The target is an anti-sigma factor antagonist from Nocardia, or possibly one domain of that protein. The site engaged by the binder, a minibinder of 71 residues, is a largely helical surface on which leucines lie beside small and polar residues.

Target sequence: MSADGKARELEAVARSVDSTRVLSITGEIDMASAPRFQAVVDEALREQPAALVIDLSQVEFFGSAGLSVLLVAAESVPQGKLRVVASPPVRRPIEVTGLDKLLSVFNTVDDALAA

Starting binder sequence: SKLAILFQDELGKYKALVYDLSSRKFLLRGREYLGEIKDVEDNNYTWRMDGKKREVIFEDEKGKKYTFKVN

Modelled complex:
């Protein structure tokens, strides 16, 4: 039994590495979970890190609602501040839309941190 | 160039974003404005602007059209 019913099982874990915040997401990002995704991204940015790494490497579905969250976030911060770690299901739509020109996409968290 | 995203919000309503990379401005943010739009960045759809009707039209790979009125 779960009173909070997690039909959308988006989980987010945040940690800091020096002045960089790393936000690791698991689950699926679709129209139902995108508000939660937006909320955790906004919370991480409110902490005013020098850079924010959004780790989507464990996300297996990433719909257009998720792209909209990334676009708005990328536009709202200085270029270079927002970095994304993406598996192929996430990387391809980011690259096809050209969103990678507003934010940097990496294969691993280590690469994103070394940037 | 420009990028365009057609998406559904949590209520199932279709919304669109069009962003001009060179000017770093939204040409369409949700259902707000039609701006200067030159071409379409593909992601399973194409789109165009009809400035006279104040409409943006997206078309998906199956030929279904999504039309947005800008007021």
């Amino acid at each position: 039994m779960s009173a909070d019913g997690k039909a959308r099982e988006l989980e987010a874990v945040a940690r800091s590495v020096d002045s960089t915040r790393v936000l690791s997401i698991t689950g699926e990002i679709d129209m139902a979970s995108a508000p939660r995704f937006q909320a955790v991204v906004d919370e991480a940015l409110r902490e005013q890190p020098a850079a924010l790494v959004i780790d989507l490497s464990q996300v297996e579905f990433f719909g257009s609602a998720g792209l909209s969250v990334l676009l708005v976030a990328a536009e709202s911060v200085p270029q270079g501040k927002l970095r994304v770690v993406a598996s192929p299901p996430v990387r391809r739509p980011i690259e096809v839309t050209g969103l990678d020109k507003l934010l940097s996409v990496f294969n691993t968290v280590d690469d994103a941190l070394a940037a | 160039s420009k990028l365009a995203i057609l998406f559904q919000d949590e209520l199932g309503k279709y919304k669109a974003l069009v962003y001009d990379l060179s000017s770093r401005k939204f040409l369409l943010r949700g259902r707000e404005y039609l701006g200067e739009i030159k071409d379409v960045e593909d992601n399973n759809y194409t789109w165009r602007m009809d400035g006279k009707k104040r409409e943006v039209i997206f078309e998906d790979e199956k030929g279904k059209k999504y039309t947005f009125k800008v007021n």

In the starting design, the binder's first strand runs across target Ser64, Leu67, Ser68 and Leu71, while its second and third strands extend the interface to target Glu75. All structures and changes in binding described here are computed predictions rather than measurements. Each step makes one or more substitutions in the running best, initially the starting design, and these are carried forward only if predicted binding improves.

## Step 1: Leu3, Glu41 and Asn43

Leu3→Ser is combined with Glu41→Gln and Asn43→Met. Leu3, in the binder's first strand, rests against target Gly98, Leu99 and Leu102. Of the two loop residues, Glu41 makes no lasting contact and Asn43 grazes target Leu67, Pro93 and Thr97. Upon these substitutions, the complex is predicted to form far less readily. No reliable bound arrangement emerges. Serine may cover the hydrophobic patch poorly, but its effect is not isolated.

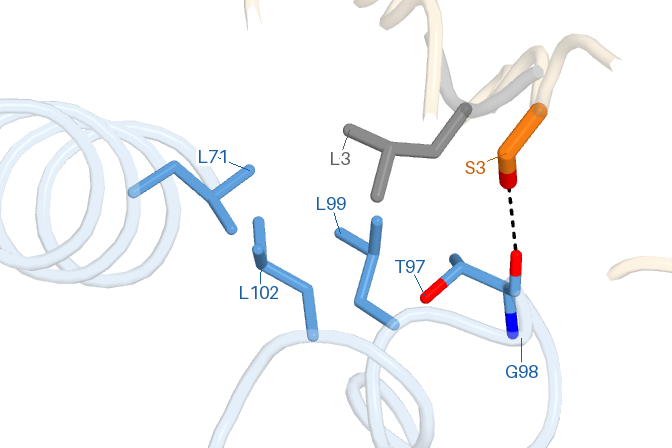
Leu3→Ser is shown near target Gly98, Leu99 and Leu102, with the old side chain gray, the new one orange and target residues blue. Only one of the repeated predictions is pictured each time, with dashes for its possible hydrogen bonds; a bond that most other predictions lack is treated as absent in the text.

## Step 2: Leu6, Glu10 and Phe26

This variant carries Leu6→Lys, Glu10→Asp and Phe26→Ile. In the binder, first-strand Leu6 hydrogen-bonds through its backbone to target Ser64, loop residue Glu10 touches target Pro35, and third-strand Phe26 covers target Leu71, Val72 and Glu75. The prediction classifies the mutant as strongly affinity-reducing. It cannot be placed on the target with confidence, and any of the substitutions could be responsible.

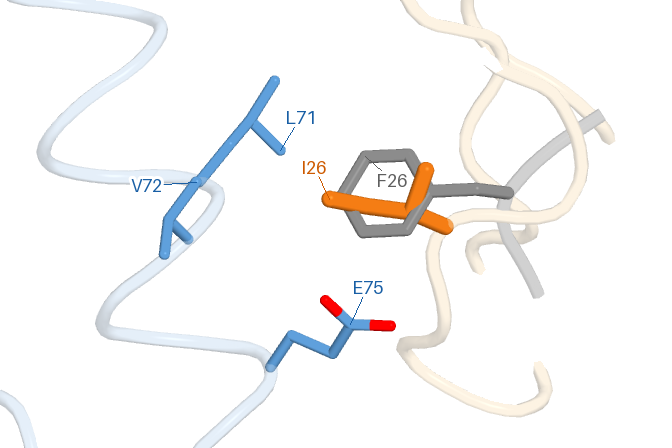
Phe26→Ile is shown with target Leu71, Val72 and Glu75.

## Step 3: Leu17

Leu17→Asn replaces a second-strand residue lying against target Ser68 and Leu71. Predicted binding after this substitution is far worse than that of the running best. The complex is left poorly defined, perhaps because these surroundings cannot make up for the lost hydrophobic contact.

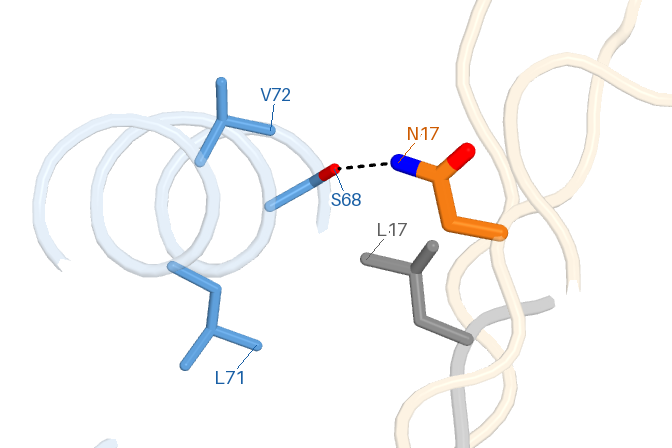
Leu17→Asn is shown with target Ser68, Leu71 and Val72.

## Step 4: Leu3, Leu17 and Phe26

Leu17→Asn now accompanies Leu3→Val and Phe26→Asn. As before, binder Leu17 meets target Ser68 and Leu71, Leu3 meets target Gly98, Leu99 and Leu102, and Phe26 meets target Leu71, Val72 and Glu75. Upon these substitutions, the complex is predicted to form far more readily, and the variant becomes the running best.

Val3 sits against target Leu71, Thr97, Gly98 and Leu99. Asn17 hydrogen-bonds to target Ser68 while still touching Leu71, and Asn26 only brushes target Leu71 and Glu75. An amide suits a serine hydroxyl, yet Leu17→Asn alone is unfavorable, so one or both companion substitutions may allow the binder to settle where this bond can form.

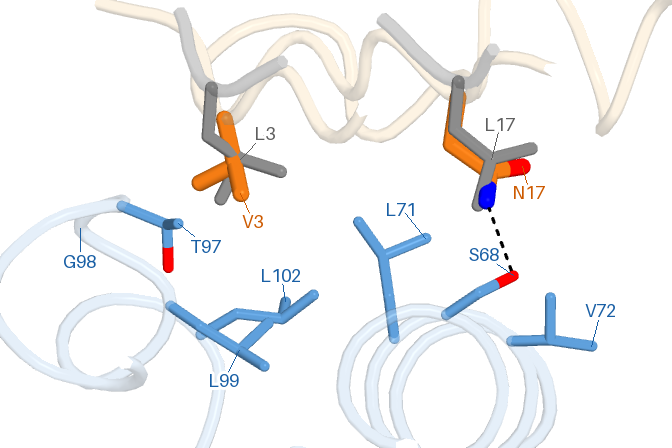
Leu3→Val and Leu17→Asn are shown with target Ser68, Leu71, Thr97, Gly98 and Leu99.

## Step 5: Leu6, Asp9 and Asn43

Leu6→Lys is combined with Asp9→Asn and Asn43→Phe. Binder Leu6 makes the backbone bond to target Ser64, first-strand Asp9 grazes target Met31, and Asn43 lightly contacts target Phe62, Gly63, Ser64, Leu67 and Pro93. The mutant is computed to be strongly affinity-reducing. With no dependable model of its complex, the cause remains unassigned.

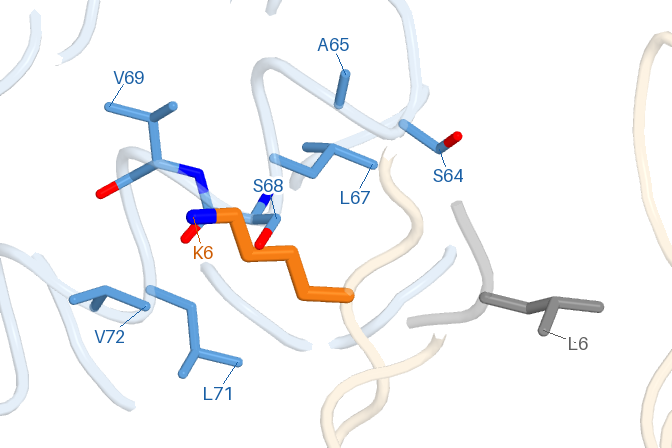
Leu6→Lys is overlaid on the earlier pose near target Ser64, Leu67 and Ser68.

## Step 6: Asp9

Asp9→Tyr changes a residue with only marginal contact to target Met31. Binding afterwards is expected to be far worse than that of the running best. No credible complex results, and the slight original contact does not explain so large a loss.

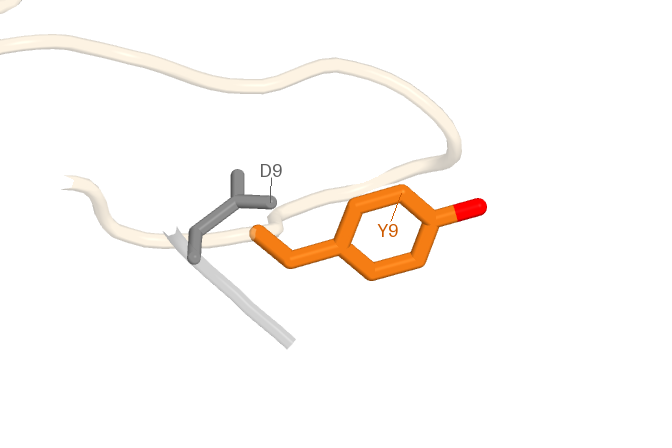
Asp9→Tyr is overlaid on the earlier pose, with no target residue near enough to draw.

## Step 7: Threonine at position 5

Ile5→Thr alters a first-strand side chain nestled against target Ser64, Leu67 and Leu71. Upon this substitution, the modelled complex forms far less readily. The binder's placement becomes uncertain. Threonine keeps isoleucine's branching but is smaller and more polar, which suggests that the target leucines need a fuller hydrocarbon partner.

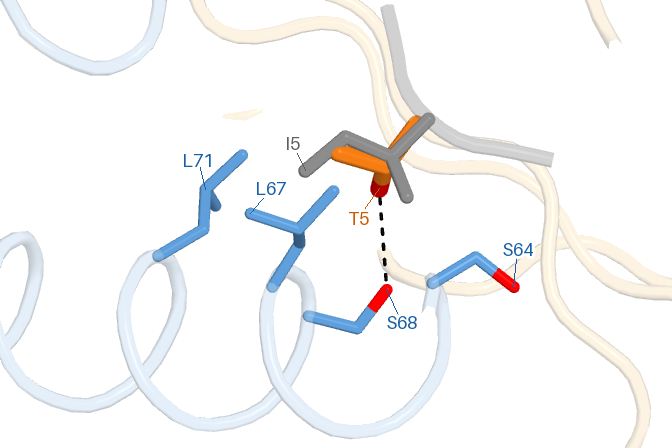
Ile5→Thr is shown with target Ser64, Leu67, Ser68 and Leu71.

## Step 8: Arginine at position 5

Ile5→Arg puts a long, charged side chain at the same contact with target Ser64, Leu67 and Leu71. The predicted classification is strongly affinity-reducing. No trustworthy pose is obtained, plausibly because burying a charge against leucines is costly.

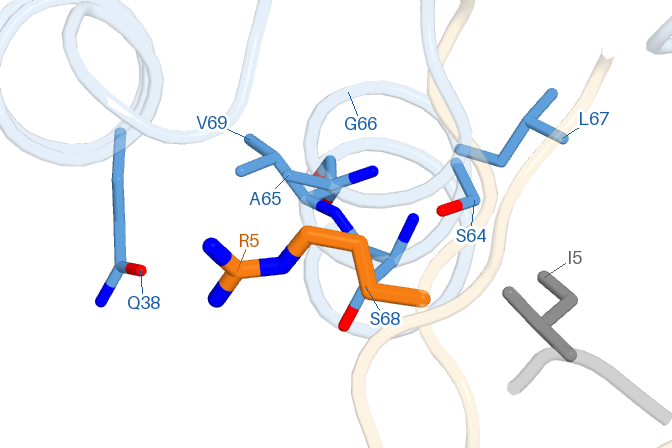
Ile5→Arg is overlaid on the earlier pose near target Ser64, Leu67 and Ser68.

## Step 9: Leu6

Leu6→His changes the residue whose backbone bonds to target Ser64. Computed binding is far worse than that of the running best, and the bound geometry is unresolved. Histidine has the same backbone groups, so leucine may matter indirectly, by holding the strand in shape.

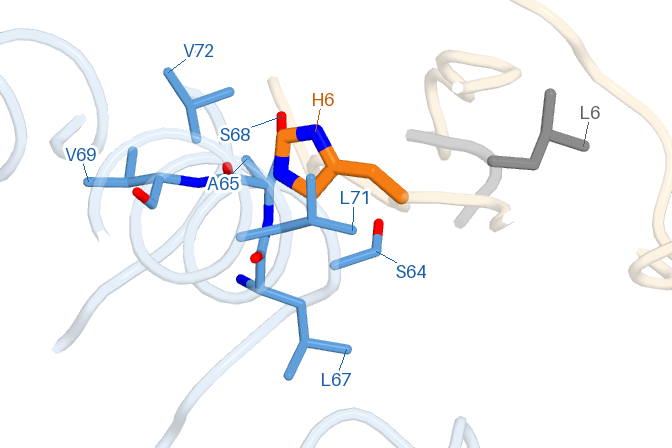
Leu6→His is overlaid on the earlier pose near target Ser64, Ala65 and Ser68.

## Step 10: Ile5 and Leu6

Ile5→Asn and Leu6→Ala replace both the side chain facing target Ser64, Leu67 and Leu71 and its neighbor, which is backbone-bonded to target Ser64. Upon these substitutions, the complex is expected to form far less readily. The lack of a well-defined interface agrees with the single substitutions at both positions, although the two effects cannot be separated.

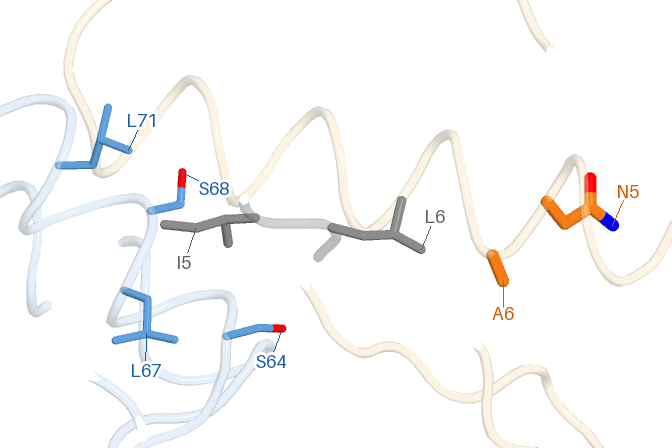
Ile5→Asn and Leu6→Ala are overlaid on the earlier pose near target Ser64, Leu67 and Leu71.

## Step 11: Valine at position 19

Tyr19→Val shortens a second-strand residue spanning target Leu71, Glu75 and Leu102. The mutant is predicted to be strongly affinity-reducing. Val19 reaches the same partners, but binder Val3 loses contact with target Thr97. Binder Arg24 gains hydrogen bonds to the backbone of target Ala74 and Val77, which apparently do not compensate. Valine probably cannot replace tyrosine's broad ring and polar tip.

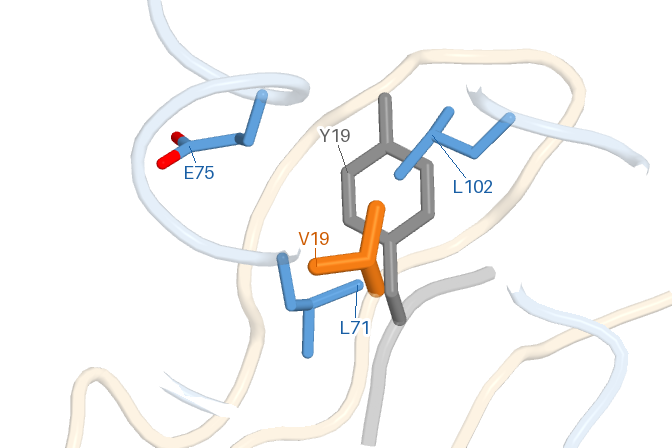
Tyr19→Val is shown with target Leu71, Glu75 and Leu102.

## Step 12: Glutamate at position 19

Tyr19→Glu exchanges the ring contacting target Leu71, Glu75 and Leu102 for an acidic side chain. Modelled binding is far worse than that of the running best. No convincing pose appears, and a carboxylate would likely suit neither the target's leucines nor its like-charged Glu75.

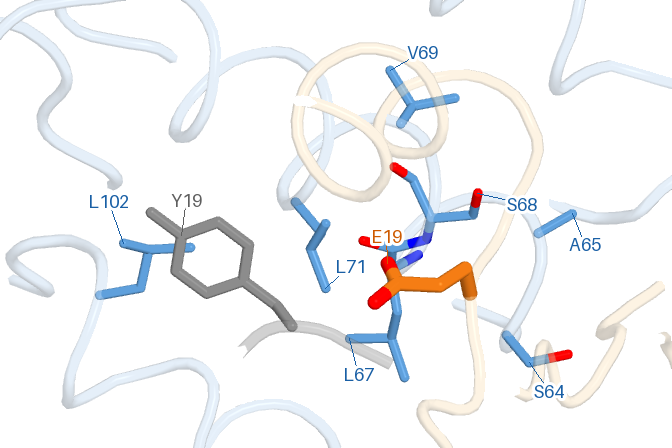
Tyr19→Glu is overlaid on the earlier pose near target Ser68, Leu71 and Leu102.

## Step 13: Gly51

Gly51→Glu adds a side chain at a loop position with no persistent target contact. Upon this substitution, the complex is predicted to form more readily, and the variant becomes the running best. Glu51 makes no persistent contact either, so its contacts do not explain the gain. Reduced loop flexibility is one possibility.

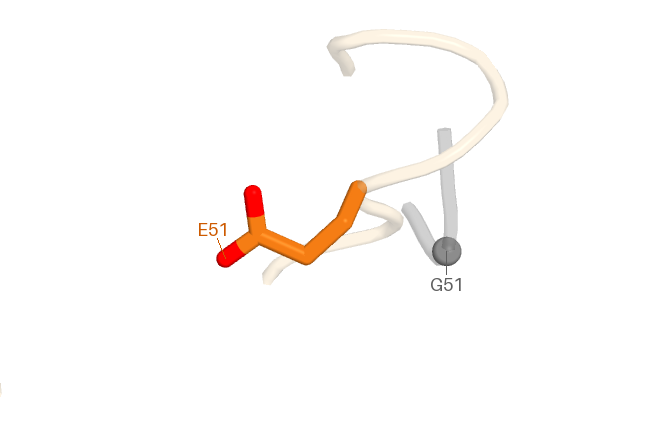
Gly51→Glu is shown, with no target residue near enough to draw.

## Step 14: Phe7

Phe7→Leu replaces a first-strand ring lying over target Ser64, Ala65 and Ser68. The computed effect is strongly affinity-reducing. Leu7 contacts target Ser64, Leu67 and Ser68, and the binder shifts. Its Ile5 leaves target Ser64 and Leu67 for Thr97 and Leu99, its Val3 loses target Thr97, and its Gln8 gains a backbone hydrogen bond to target Ser64. The flat ring may therefore position the strand by fitting over the helix's small side chains.

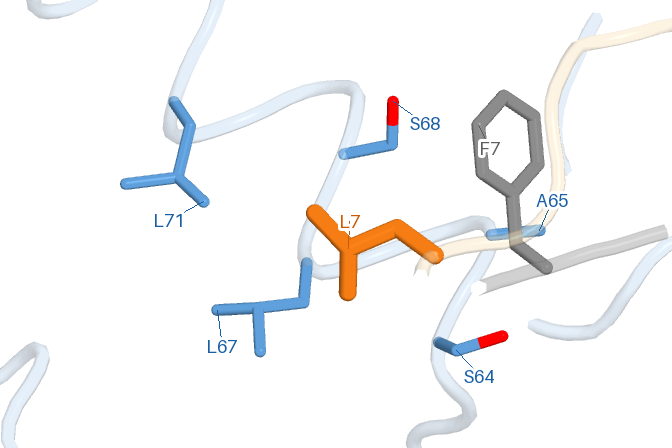
Phe7→Leu is shown with target Ser64, Ala65, Leu67 and Ser68.

## Step 15: Val3, Asn17 and Tyr19

Val3→Leu and Asn17→Leu restore starting residues, alongside Tyr19→Phe. Binder Val3 touches target Leu71 and Thr97 through Leu99, Asn17 bonds to target Ser68 and touches Leu71, and Tyr19 covers target Leu71, Glu75 and Leu102. Predicted binding is far worse than that of the running best, with no reliable placement. Leucine cannot make asparagine's side-chain hydrogen bond, but the larger residue at position 3 or the missing tyrosine hydroxyl could also contribute.

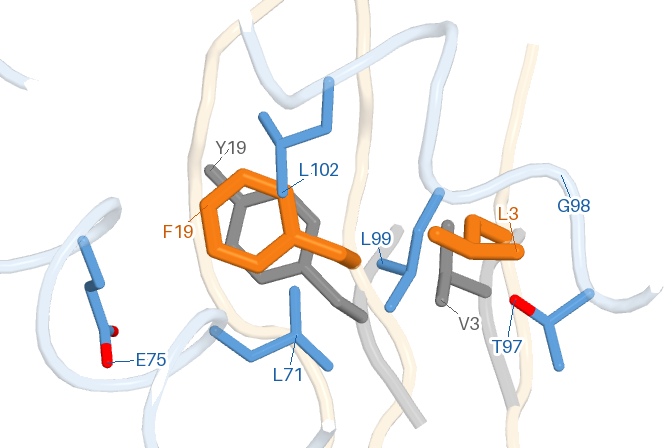
Val3→Leu and Tyr19→Phe are shown with target Leu71, Glu75, Leu99 and Leu102.

## Step 16: Asn43 and Tyr45

Asn43→Leu and Tyr45→Trp both alter loop residues. In the running best, Asn43 hydrogen-bonds to target Ser64 through backbone and side chain, while Tyr45 only skims that serine. Upon these substitutions, the complex is predicted to form more readily, and both are carried forward.

Leu43 lies against target Gly63, Ser64, Leu67 and Pro93, whereas Trp45 has no stable target contact. Binder Val3 loses target Thr97, and binder Asp42 loses target Gly63. The new hydrophobic packing may outweigh the lost hydrogen bonds, though tryptophan could also help by shaping the loop.

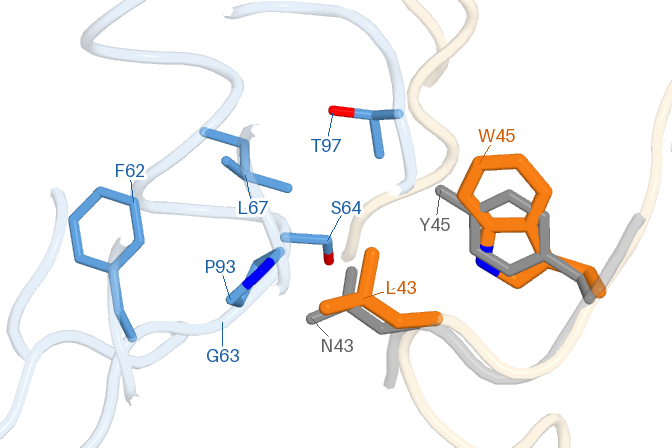
Asn43→Leu and Tyr45→Trp are shown with target Gly63, Ser64, Leu67 and Pro93.

## Step 17: Glu10

Glu10→Met removes the charge from the loop residue resting on target Pro35. The mutant is predicted to be about affinity-neutral, and the running best is unchanged. Met10 keeps the contact, suggesting that the proline is served about equally by either long side chain.

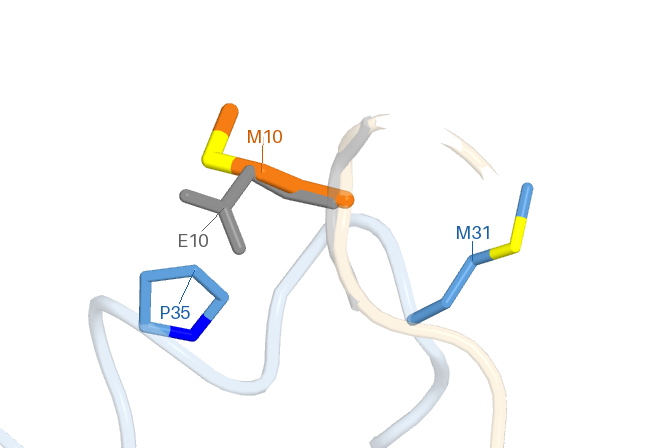
Glu10→Met is shown with target Met31 and Pro35.

## The resulting design and the target's preferences

The best design overall is that of step 16, carrying Leu3→Val, Leu17→Asn, Phe26→Asn, Asn43→Leu, Tyr45→Trp and Gly51→Glu. It is predicted to bind far better than the starting design, and its interface is modelled with confidence.

Final binder sequence: SKVAILFQDELGKYKANVYDLSSRKNLLRGREYLGEIKDVEDLNWTWRMDEKKREVIFEDEKGKKYTFKVN

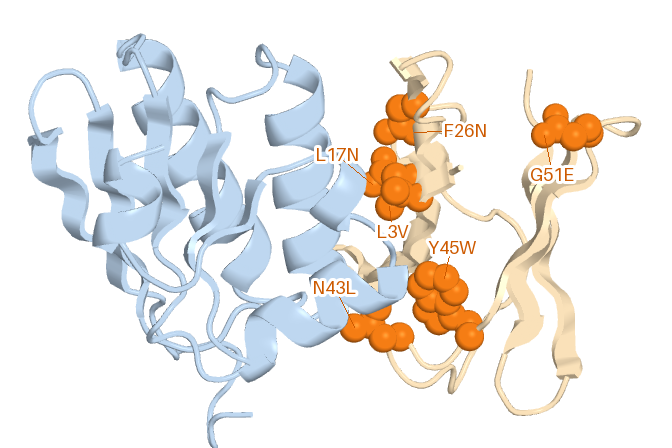
The final complex is shown with the target pale blue, the binder pale orange and side chains that differ from the start as orange spheres.

The predictions favor a hydrophobic face on the binder's first strand: Val3 against target Leu71, Gly98 and Leu99, Ile5 against target Leu67 and Leu71, and aromatic Phe7 over target Ser64, Ala65 and Ser68. On the second strand they favor Tyr19 across target Leu71, Glu75 and Leu102. Polar Asn17, bonded to target Ser68, is favored in the company of Val3 and Asn26 but not alone.

Around this core, the Leu6 backbone and Asp42 of the binder hydrogen-bond to target Ser64. Binder loops supply Leu21 against target Lys101 and Leu102, and Leu43, favored together with Trp45, against target Leu67 and Pro93. Binder position 10 accepts glutamate or methionine, and position 51 fares better with glutamate than glycine.

The predictions disfavor polar or charged residues at binder position 5, leucine at 7, and valine or glutamate at 19. They also disfavor histidine at 6 and tyrosine at 9, so a side chain with little target contact should not be assumed free to vary.